# Editing a nanobody against an anti-sigma factor antagonist

The target is a bacterial anti-sigma factor antagonist.

Target sequence: MLNGDSIMEEKQINFTEKDINEVTVMCIKDERLDSRISHLYKQEFVKMKDAGIHDVVVDLSDVDFIDSSGLGSLLLGRRLFTADEGDLRIVGAHEKVSKMFEIAKLDRVFEFFDDLDSAVESFNEADV

Starting nanobody, numbered sequentially along the chain: EVQLVESGGGLVQAGGSLRLSCVASGITISNDIMAWYRQPPGNERDWVATIVEDFPTYADSVKGRFTVSRDNAKNTLYLQMNSLEPEDTATYYCWDLDADIWGQGTLVTVSS

Backbone model:
Amino acid sequence: MLNGDSIMEEKQINFTEKDINEVTVMCIKDERLDSRISHLYKQEFVKMKDAGIHDVVVDLSDVDFIDSSGLGSLLLGRRLFTADEGDLRIVGAHEKVSKMFEIAKLDRVFEFFDDLDSAVESFNEADV
Amino acid sequence: EVQLVESGGGLVQAGGSLRLSCVASGITISNDIMAWYRQPPGNERDWVATIVEDFPTYADSVKGRFTVSRDNAKNTLYLQMNSLEPEDTATYYCWDLDADIWGQGTLVTVSS
């Protein structure tokens, strides 16, 4: 806990992570998922893939703003996880954030859920 | 000045192909969400394709026939249109979502 205080990263990201039924839930606590920090989230998704994680829910409940760079980071994450037969699914996107997905035509690419339990349960419905 | 300039439109027979270009000047489009829209004669502007970084999405009517791409070194967005049908006749516009700028449009006419 001593080192890594933004020494390698001039900017920091704020998220929590937990496992529920073998699904990794990342709760993003940054209010703005934009070009200032999107590359750091890309790095986190790569770390997850390298760790063998491929069933991921991203909780956007605390996110008030997302731009094209933020959307790009989520798309990278989804691409990484679907390559391992998983997915990146979204919960808690509020109206403004959801609208950005619609404008970018990504509302058909991601699966969206109203609550965390539904999103986690959706990975149990992945049948052959 | 900041502008997007489409080119590559023209008259083509059904089943043919065209490649549209959208050259950006005054802005760099490499990290922007870019899209192609089309406006058939007498109709509203319809979405055709979007690209976020290197991830494309397509309207159902063009999927499998059209390919959107970009060349960051040339600051240019492309739309490769194959197996063209008369209903593809429209003025095609490129759009930079981040800058909220449209090009002037390029007319594509597909004859039967």

Every structure and binding outcome described here is a computational prediction, not a measurement.

## Trial 1

Q: What does p.Ala99Thr, in the nanobody's CDR3, do to the starting design?

A: It is predicted to improve binding, and the variant becomes the working design. Neither side chain keeps a steady hold on the target, so any effect is probably indirect. Nanobody Ile33 and Asp98 gain hydrogen bonds with target Ser68, although Asp98 also nears the like-charged target Asp67. Target Arg108 loses both its salt bridge to nanobody Asp60 and an unfavorable neighbor, nanobody Lys63.

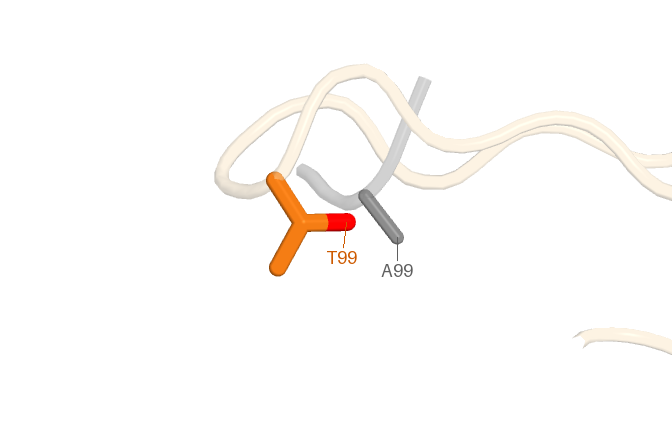
The p.Ala99Thr site, old side chain gray and new one orange, with no target residue (blue in these close-ups) near enough to draw. Throughout, dashed lines are the polar contacts of just the one model drawn; a bond that most other predictions lack is treated as absent in the text.

## Trial 2

Q: How does the design fare with p.Ile33Tyr in CDR1 and p.Phe55Pro in CDR2?

A: It scores far below the working design, and no reliable complex emerges. Ile33 normally rests against target Ser68, Leu71 and Ala104, and Phe55 against target Leu75, Leu106 and Val109. Tyrosine may crowd the first site and proline underfill the second, but their effects cannot be separated.

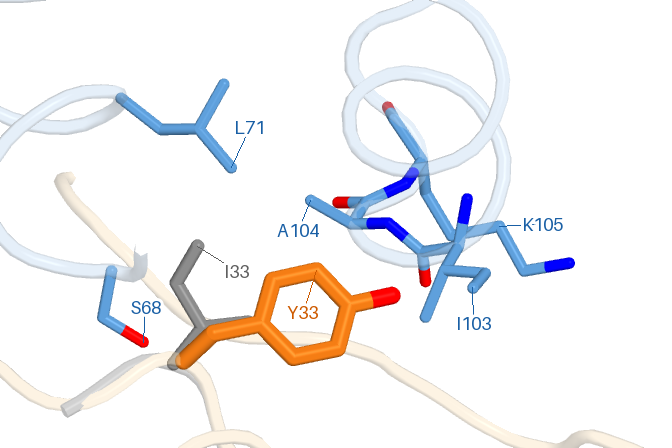
p.Ile33Tyr laid onto the earlier design's pose, with target Ser68, Leu71 and Ala104.

## Trial 3

Q: What follows from combining p.Ile33Val with the CDR3 edits p.Leu97Asp and p.Asp98Ser?

A: The set is predicted to be neutral and is not kept. Val33 retains target Ser68 and Ala104 but loses Leu71. Asp97 only grazes target Met100 and Ile103, where leucine packed, and Ser98 gives up the hydrogen bonds to target Ser68. Relief from repulsion by target Asp67, plus new contacts from nanobody Asn31, Trp47 and Val52, may offset the losses.

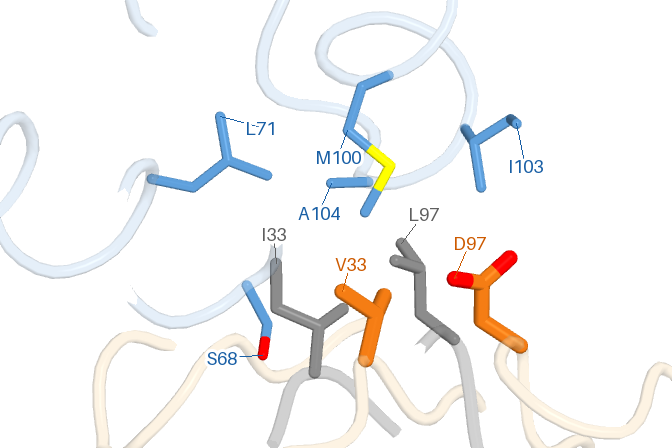
p.Ile33Val and p.Leu97Asp beside target Ser68, Leu71, Met100, Ile103 and Ala104.

## Trial 4

Q: What is the effect of p.Leu97Tyr alone?

A: Predicted affinity is lower. Leu97 lies against the nonpolar target residues Met100, Ile103 and Ala104. Of these, tyrosine keeps only Ile103, reaching instead to target Asp67 and hydrogen-bonding to the backbone of target Ile66. The new bond apparently does not repay the changed fit.

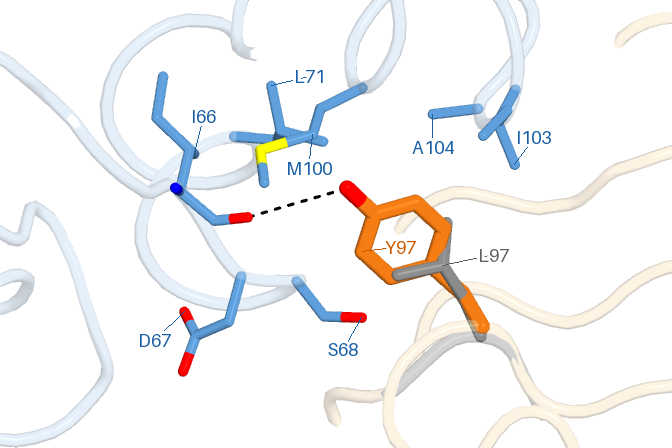
p.Leu97Tyr with target Ile66, Asp67, Met100, Ile103 and Ala104.

## Trial 5

Q: What happens with p.Thr50Ser and p.Phe55Glu in CDR2, together with p.Asp98Arg?

A: The modelled interaction gets much weaker, and the nanobody cannot be placed with confidence. The edits trim the side chain resting on target Lys105, put a charge where Phe55 met a hydrophobic patch, and replace a hydrogen-bond partner of target Ser68. Any of them could be responsible.

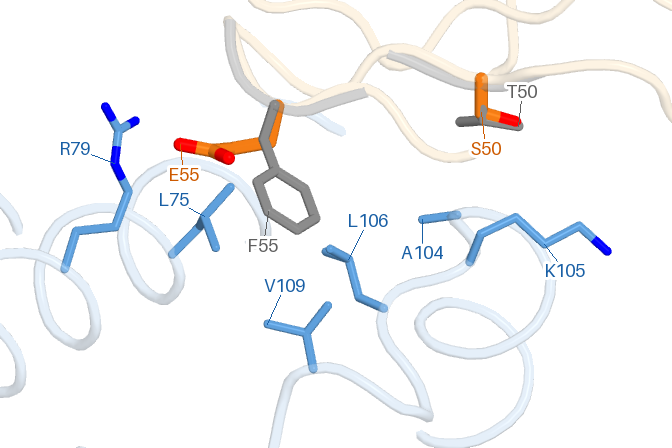
p.Phe55Glu and p.Thr50Ser laid onto the earlier design's pose, with target Leu75, Lys105, Leu106 and Val109.

## Trial 6

Q: How does p.Ile33Phe compare with the working design?

A: It is predicted to be strongly deleterious, leaving no dependable binding pose. Phenylalanine is hydrophobic like isoleucine, so shape is the likelier problem. The space between target Ser68, Leu71 and Ala104 seems to accept a compact, branched side chain but not a ring.

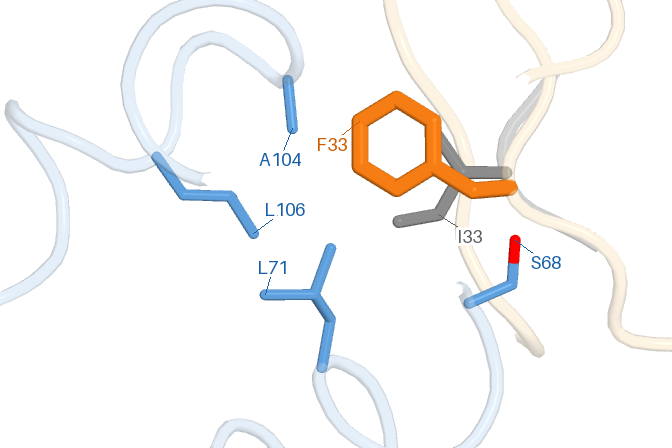
p.Ile33Phe among target Ser68, Leu71, Ala104 and Leu106.

## Trial 7

Q: What does p.Thr50Tyr do?

A: Predicted affinity is far lower, and the arrangement of the complex becomes uncertain. Thr50 sits against target Lys105, where there is probably too little room for a large aromatic side chain.

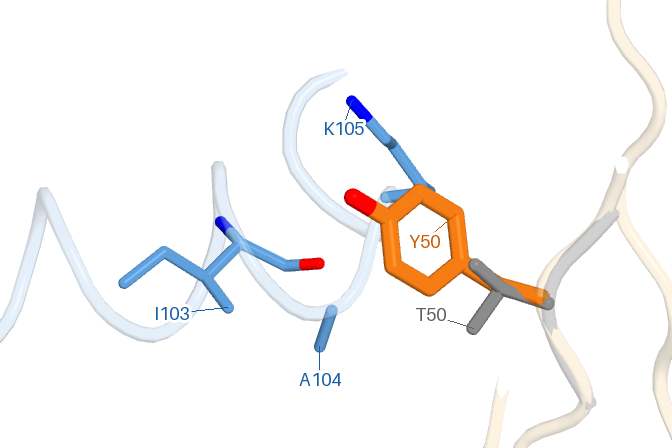
p.Thr50Tyr laid onto the earlier design's pose, near target Ile103, Ala104 and Lys105.

## Trial 8

Q: What comes of pairing p.Val52Pro in CDR2 with p.Leu97Met?

A: The pair is predicted to impair binding. Pro52 keeps valine's contacts with target Leu75 and Leu106, and Met97 adds target Asp67, Ser68 and Leu71 to those leucine made. Nanobody Phe55, however, loses target Leu106. Proline may distort CDR2, though neither edit is isolated, and touching more of the target is evidently not enough.

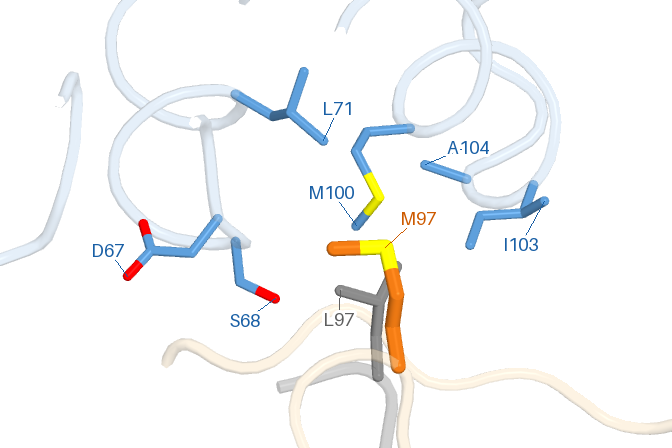
p.Leu97Met with target Asp67, Ser68, Leu71, Met100, Ile103 and Ala104.

## Trial 9

Q: How do p.Ile33Asn and p.Leu97Lys perform together?

A: They score far below the working design and yield no trustworthy pose. Both original side chains are hydrophobic and meet at target Ala104. Burying an amide and a positive charge there probably costs hydration without supplying polar partners, but the share of each is unknown.

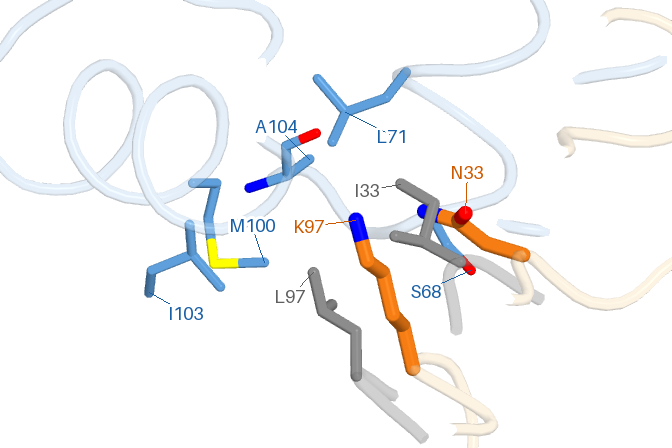
p.Leu97Lys and p.Ile33Asn near target Leu71, Met100, Ile103 and Ala104.

## Trial 10

Q: What results from p.Asp54Tyr in CDR2?

A: The modelled interaction gets weaker. Asp54 forms a salt bridge with target Arg79, whereas tyrosine finds no lasting partner, and neighboring Phe55 slips off target Leu106. An acid seems to suit this spot, although trial 3 loses the same contacts with no net penalty.

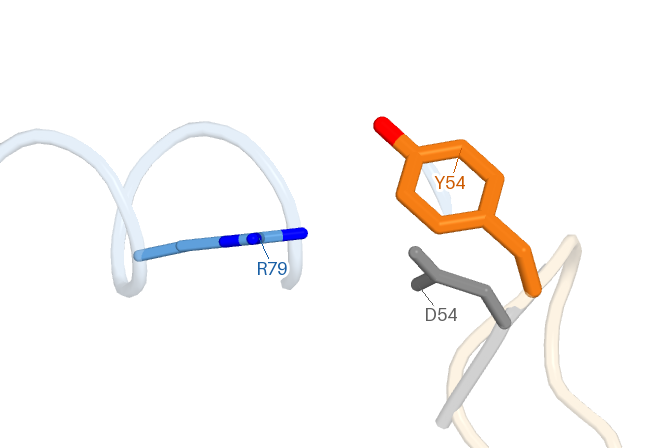
p.Asp54Tyr beside target Arg79.

## Trial 11

Q: What is the outcome of p.Asp32His in CDR1?

A: Predicted affinity is essentially unchanged, so the working design stays. Both residues merely brush target Ser68, which may explain the tolerance. Nanobody Glu53 picks up a contact with target Gly72, to no evident benefit.

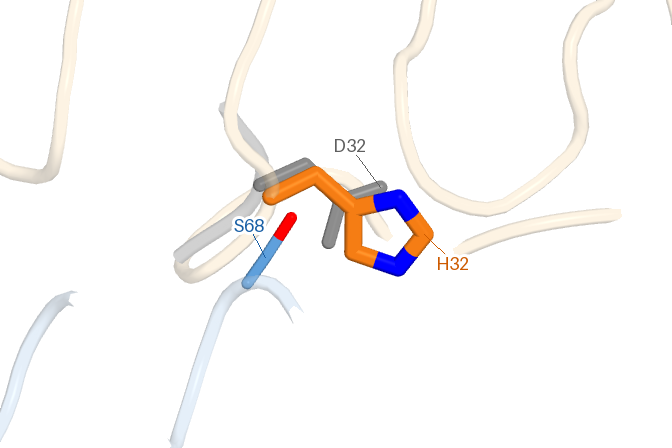
p.Asp32His beside target Ser68.

## Trial 12

Q: How does p.Thr50Val fare?

A: It is predicted to be deleterious. Valine keeps target Lys105 and adds target Ala104, but nanobody Leu97 loses Ala104 in turn. Since valine and threonine are nearly the same shape, the hydroxyl may matter, although no hydrogen bond from it to the target appears.

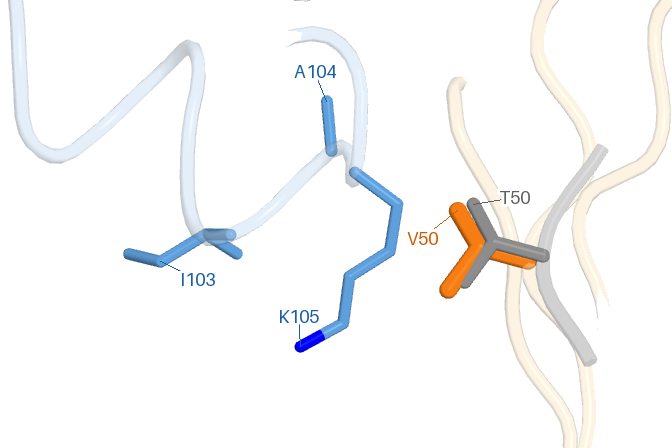
p.Thr50Val with target Ile103, Ala104 and Lys105.

## Trial 13

Q: What do p.Glu53Asp, p.Phe55Met and p.Leu97Trp do as a set?

A: Predicted affinity falls far lower, with no convincing docked structure. Aspartate shortens the CDR2 side chain that pairs with target Lys42, methionine removes the ring lying on target Leu75, and tryptophan adds bulk by target Met100 and Ile103. Each is a plausible cause.

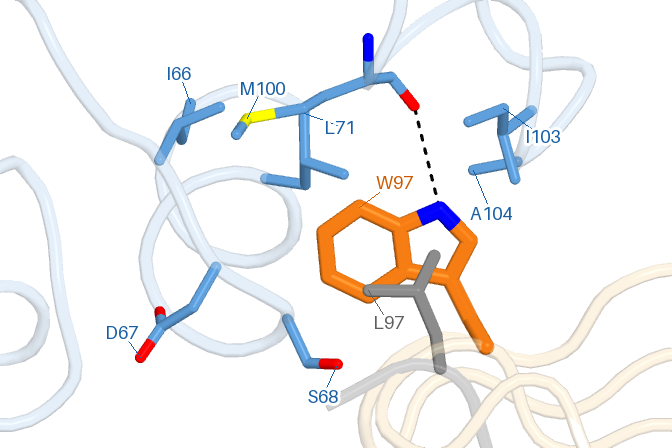
p.Leu97Trp with nearby target residues, including Asp67, Met100, Ile103 and Ala104.

## Trial 14

Q: What happens when p.Asn31Ala in CDR1 joins p.Asp32His and p.Asp98Asn?

A: The variant scores above the working design and replaces it. Ala31 makes a backbone hydrogen bond to target Ser68, where asparagine was only in glancing contact, and His32 has no stable partner. Asn98 gives up the bonds to Ser68 but ends the repulsion with target Asp67. Nanobody Phe55 gains target Leu76 and Arg79 and Trp47 gains target Arg108, while Ile33 and Val52 lose some contacts. This trial alone cannot assign the credit.

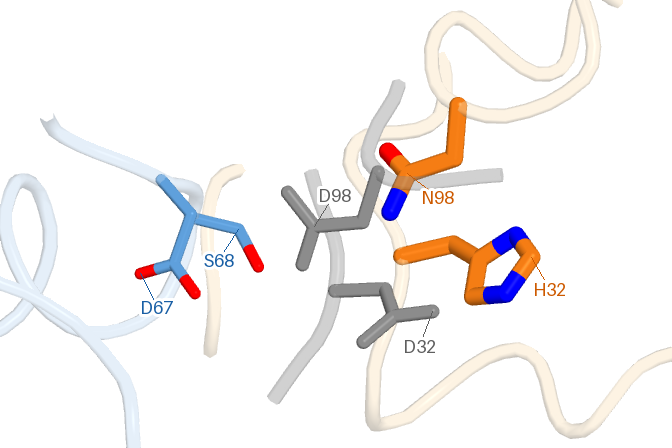
p.Asp98Asn and p.Asp32His near target Asp67 and Ser68.

## Trial 15

Q: What does p.Asn98Asp do in this background?

A: It is predicted to impair binding, so Asn98 stays. Aspartate regains a hydrogen bond to target Ser68, and other contacts appear, including the salt bridge from nanobody Asp54 to target Arg79. Nanobody Thr57 loses target Arg108. The comparison favors asparagine here, though the contacts do not explain why.

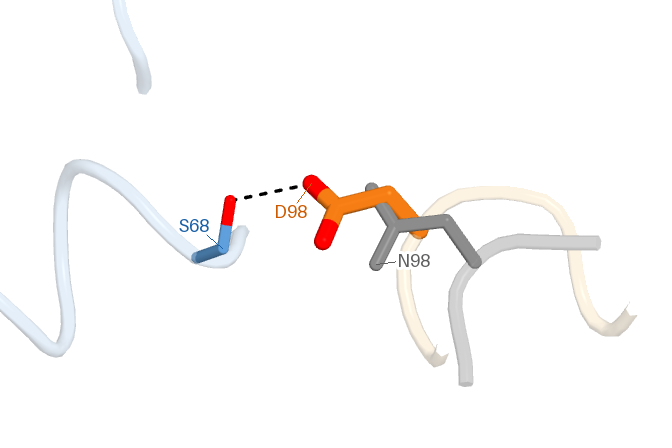
p.Asn98Asp beside target Ser68.

## Trial 16

Q: What is the effect of p.Tyr58Arg in CDR2 with p.Leu97Phe?

A: The modelled interaction gets much weaker. Tyr58 lightly touches target Arg108, but Arg58 makes no steady contact, and nanobody Thr57 also leaves Arg108. Phe97 adds target Met100 to leucine's contact with Ile103. Repulsion between the arginines or a poorly fitting ring could contribute, but these small contact changes hardly account for the drop.

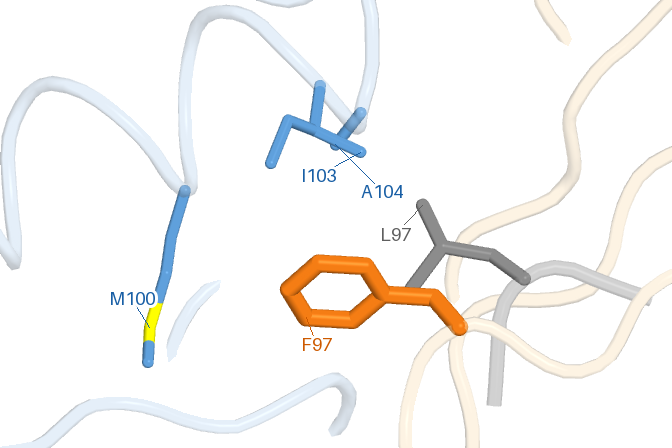
p.Leu97Phe against target Met100, Ile103 and Ala104.

## Trial 17

Q: What follows from p.Val52Tyr, p.Tyr58Asp and p.Leu97Phe together?

A: The combination is predicted to be highly deleterious, and its pose is unresolved. Tyrosine may be too large for the place where Val52 meets target Leu75. Like trial 16, though, this variant also removes Tyr58 and introduces Phe97, so no one edit can be blamed.

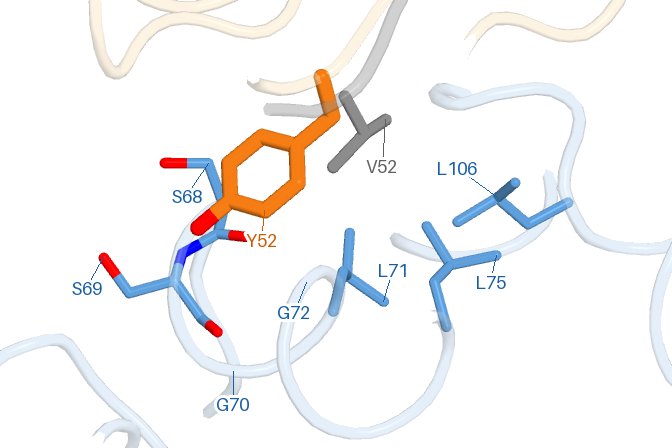
p.Val52Tyr laid onto the earlier design's pose, with target Leu71, Gly72, Leu75 and Leu106.

## Trial 18

Q: How does the design respond to p.Phe55Tyr, p.Ala59Ile and p.Leu97Glu?

A: Predicted affinity is lower. Tyr55 keeps target Leu75 and Arg79 but loses Leu76, and Ile59, in CDR2, drops alanine's faint contact with target Arg108. Glu97 lies on target Met100 and Ile103, a nonpolar surface that offers its charge little. The edits' separate effects remain unknown.

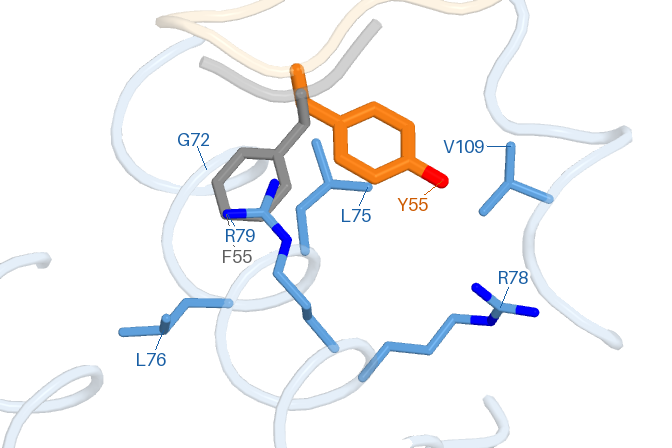
p.Phe55Tyr with target Leu75, Leu76, Arg79 and Val109.

## Trial 19

Q: What comes of p.Thr57Leu in CDR2 together with p.Asn98Asp?

A: The modelled interaction gets stronger, and both edits enter the working design. Thr57 touched target Arg108, whereas Leu57 packs against target Lys105, plausibly along its hydrocarbon stem. Asp98 again hydrogen-bonds to target Ser68, despite nearby Asp67. Nanobody Ile33 takes over from Ala31 in bonding to Ser68 and regains target Leu71, while Val52 regains target Leu106. Because p.Asn98Asp alone is deleterious in trial 15, the predicted gain points to Leu57, at least alongside Asp98.

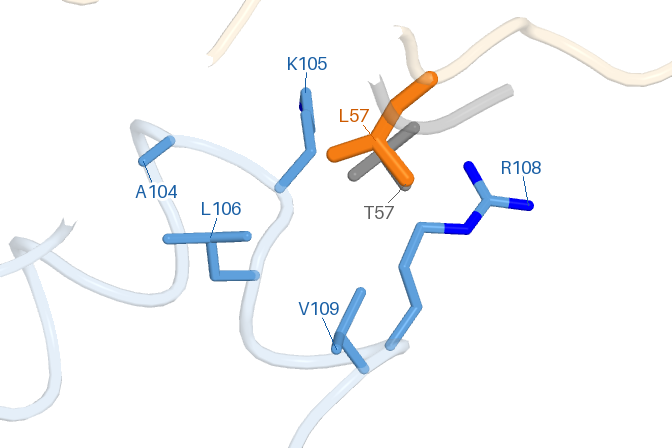
p.Thr57Leu among target Ala104, Lys105, Leu106, Arg108 and Val109.

## The final design

The best design is that of trial 19, which carries p.Asn31Ala, p.Asp32His, p.Thr57Leu and p.Ala99Thr. It scores far above the starting nanobody, and its interface is predicted with confidence.

Final sequence: EVQLVESGGGLVQAGGSLRLSCVASGITISAHIMAWYRQPPGNERDWVATIVEDFPLYADSVKGRFTVSRDNAKNTLYLQMNSLEPEDTATYYCWDLDTDIWGQGTLVTVSS

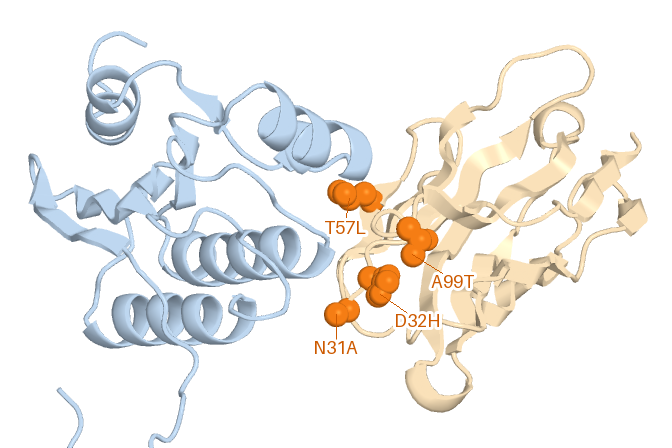
The whole final complex, with the target pale blue, the nanobody pale orange and the side chains that differ from the start as orange spheres.

## What this target wants from a binder

The predictions favor closely fitted hydrophobic side chains over the target's helical surface. Nanobody Ile33 covers target Leu71 and Ala104, Val52 and Phe55 share target Leu75, and Trp95 and Leu97 meet at target Ile103. Leu57 and the framework residue Trp47 rest on target Lys105. Position 50 does best with threonine, and threonine at 99 appears to help indirectly.

Around this core, the favored design places acids opposite the target's basic residues: Glu53 at Lys42, Asp54 at Arg79 and Asp60 at Arg108. Only Asp54 is tested alone. Target Ser68 takes hydrogen bonds from the Ile33 backbone and from Asp98, although asparagine is preferred at 98 when position 57 is threonine. Position 32 accepts aspartate or histidine.

The predictions argue most clearly against aromatic rings at 33, 50 and 97, valine at 50 and tyrosine at 54. Every variant that replaces Val52, Phe55 or Tyr58 also scores lower, but always alongside other edits. Extra contacts alone do not guarantee higher predicted affinity.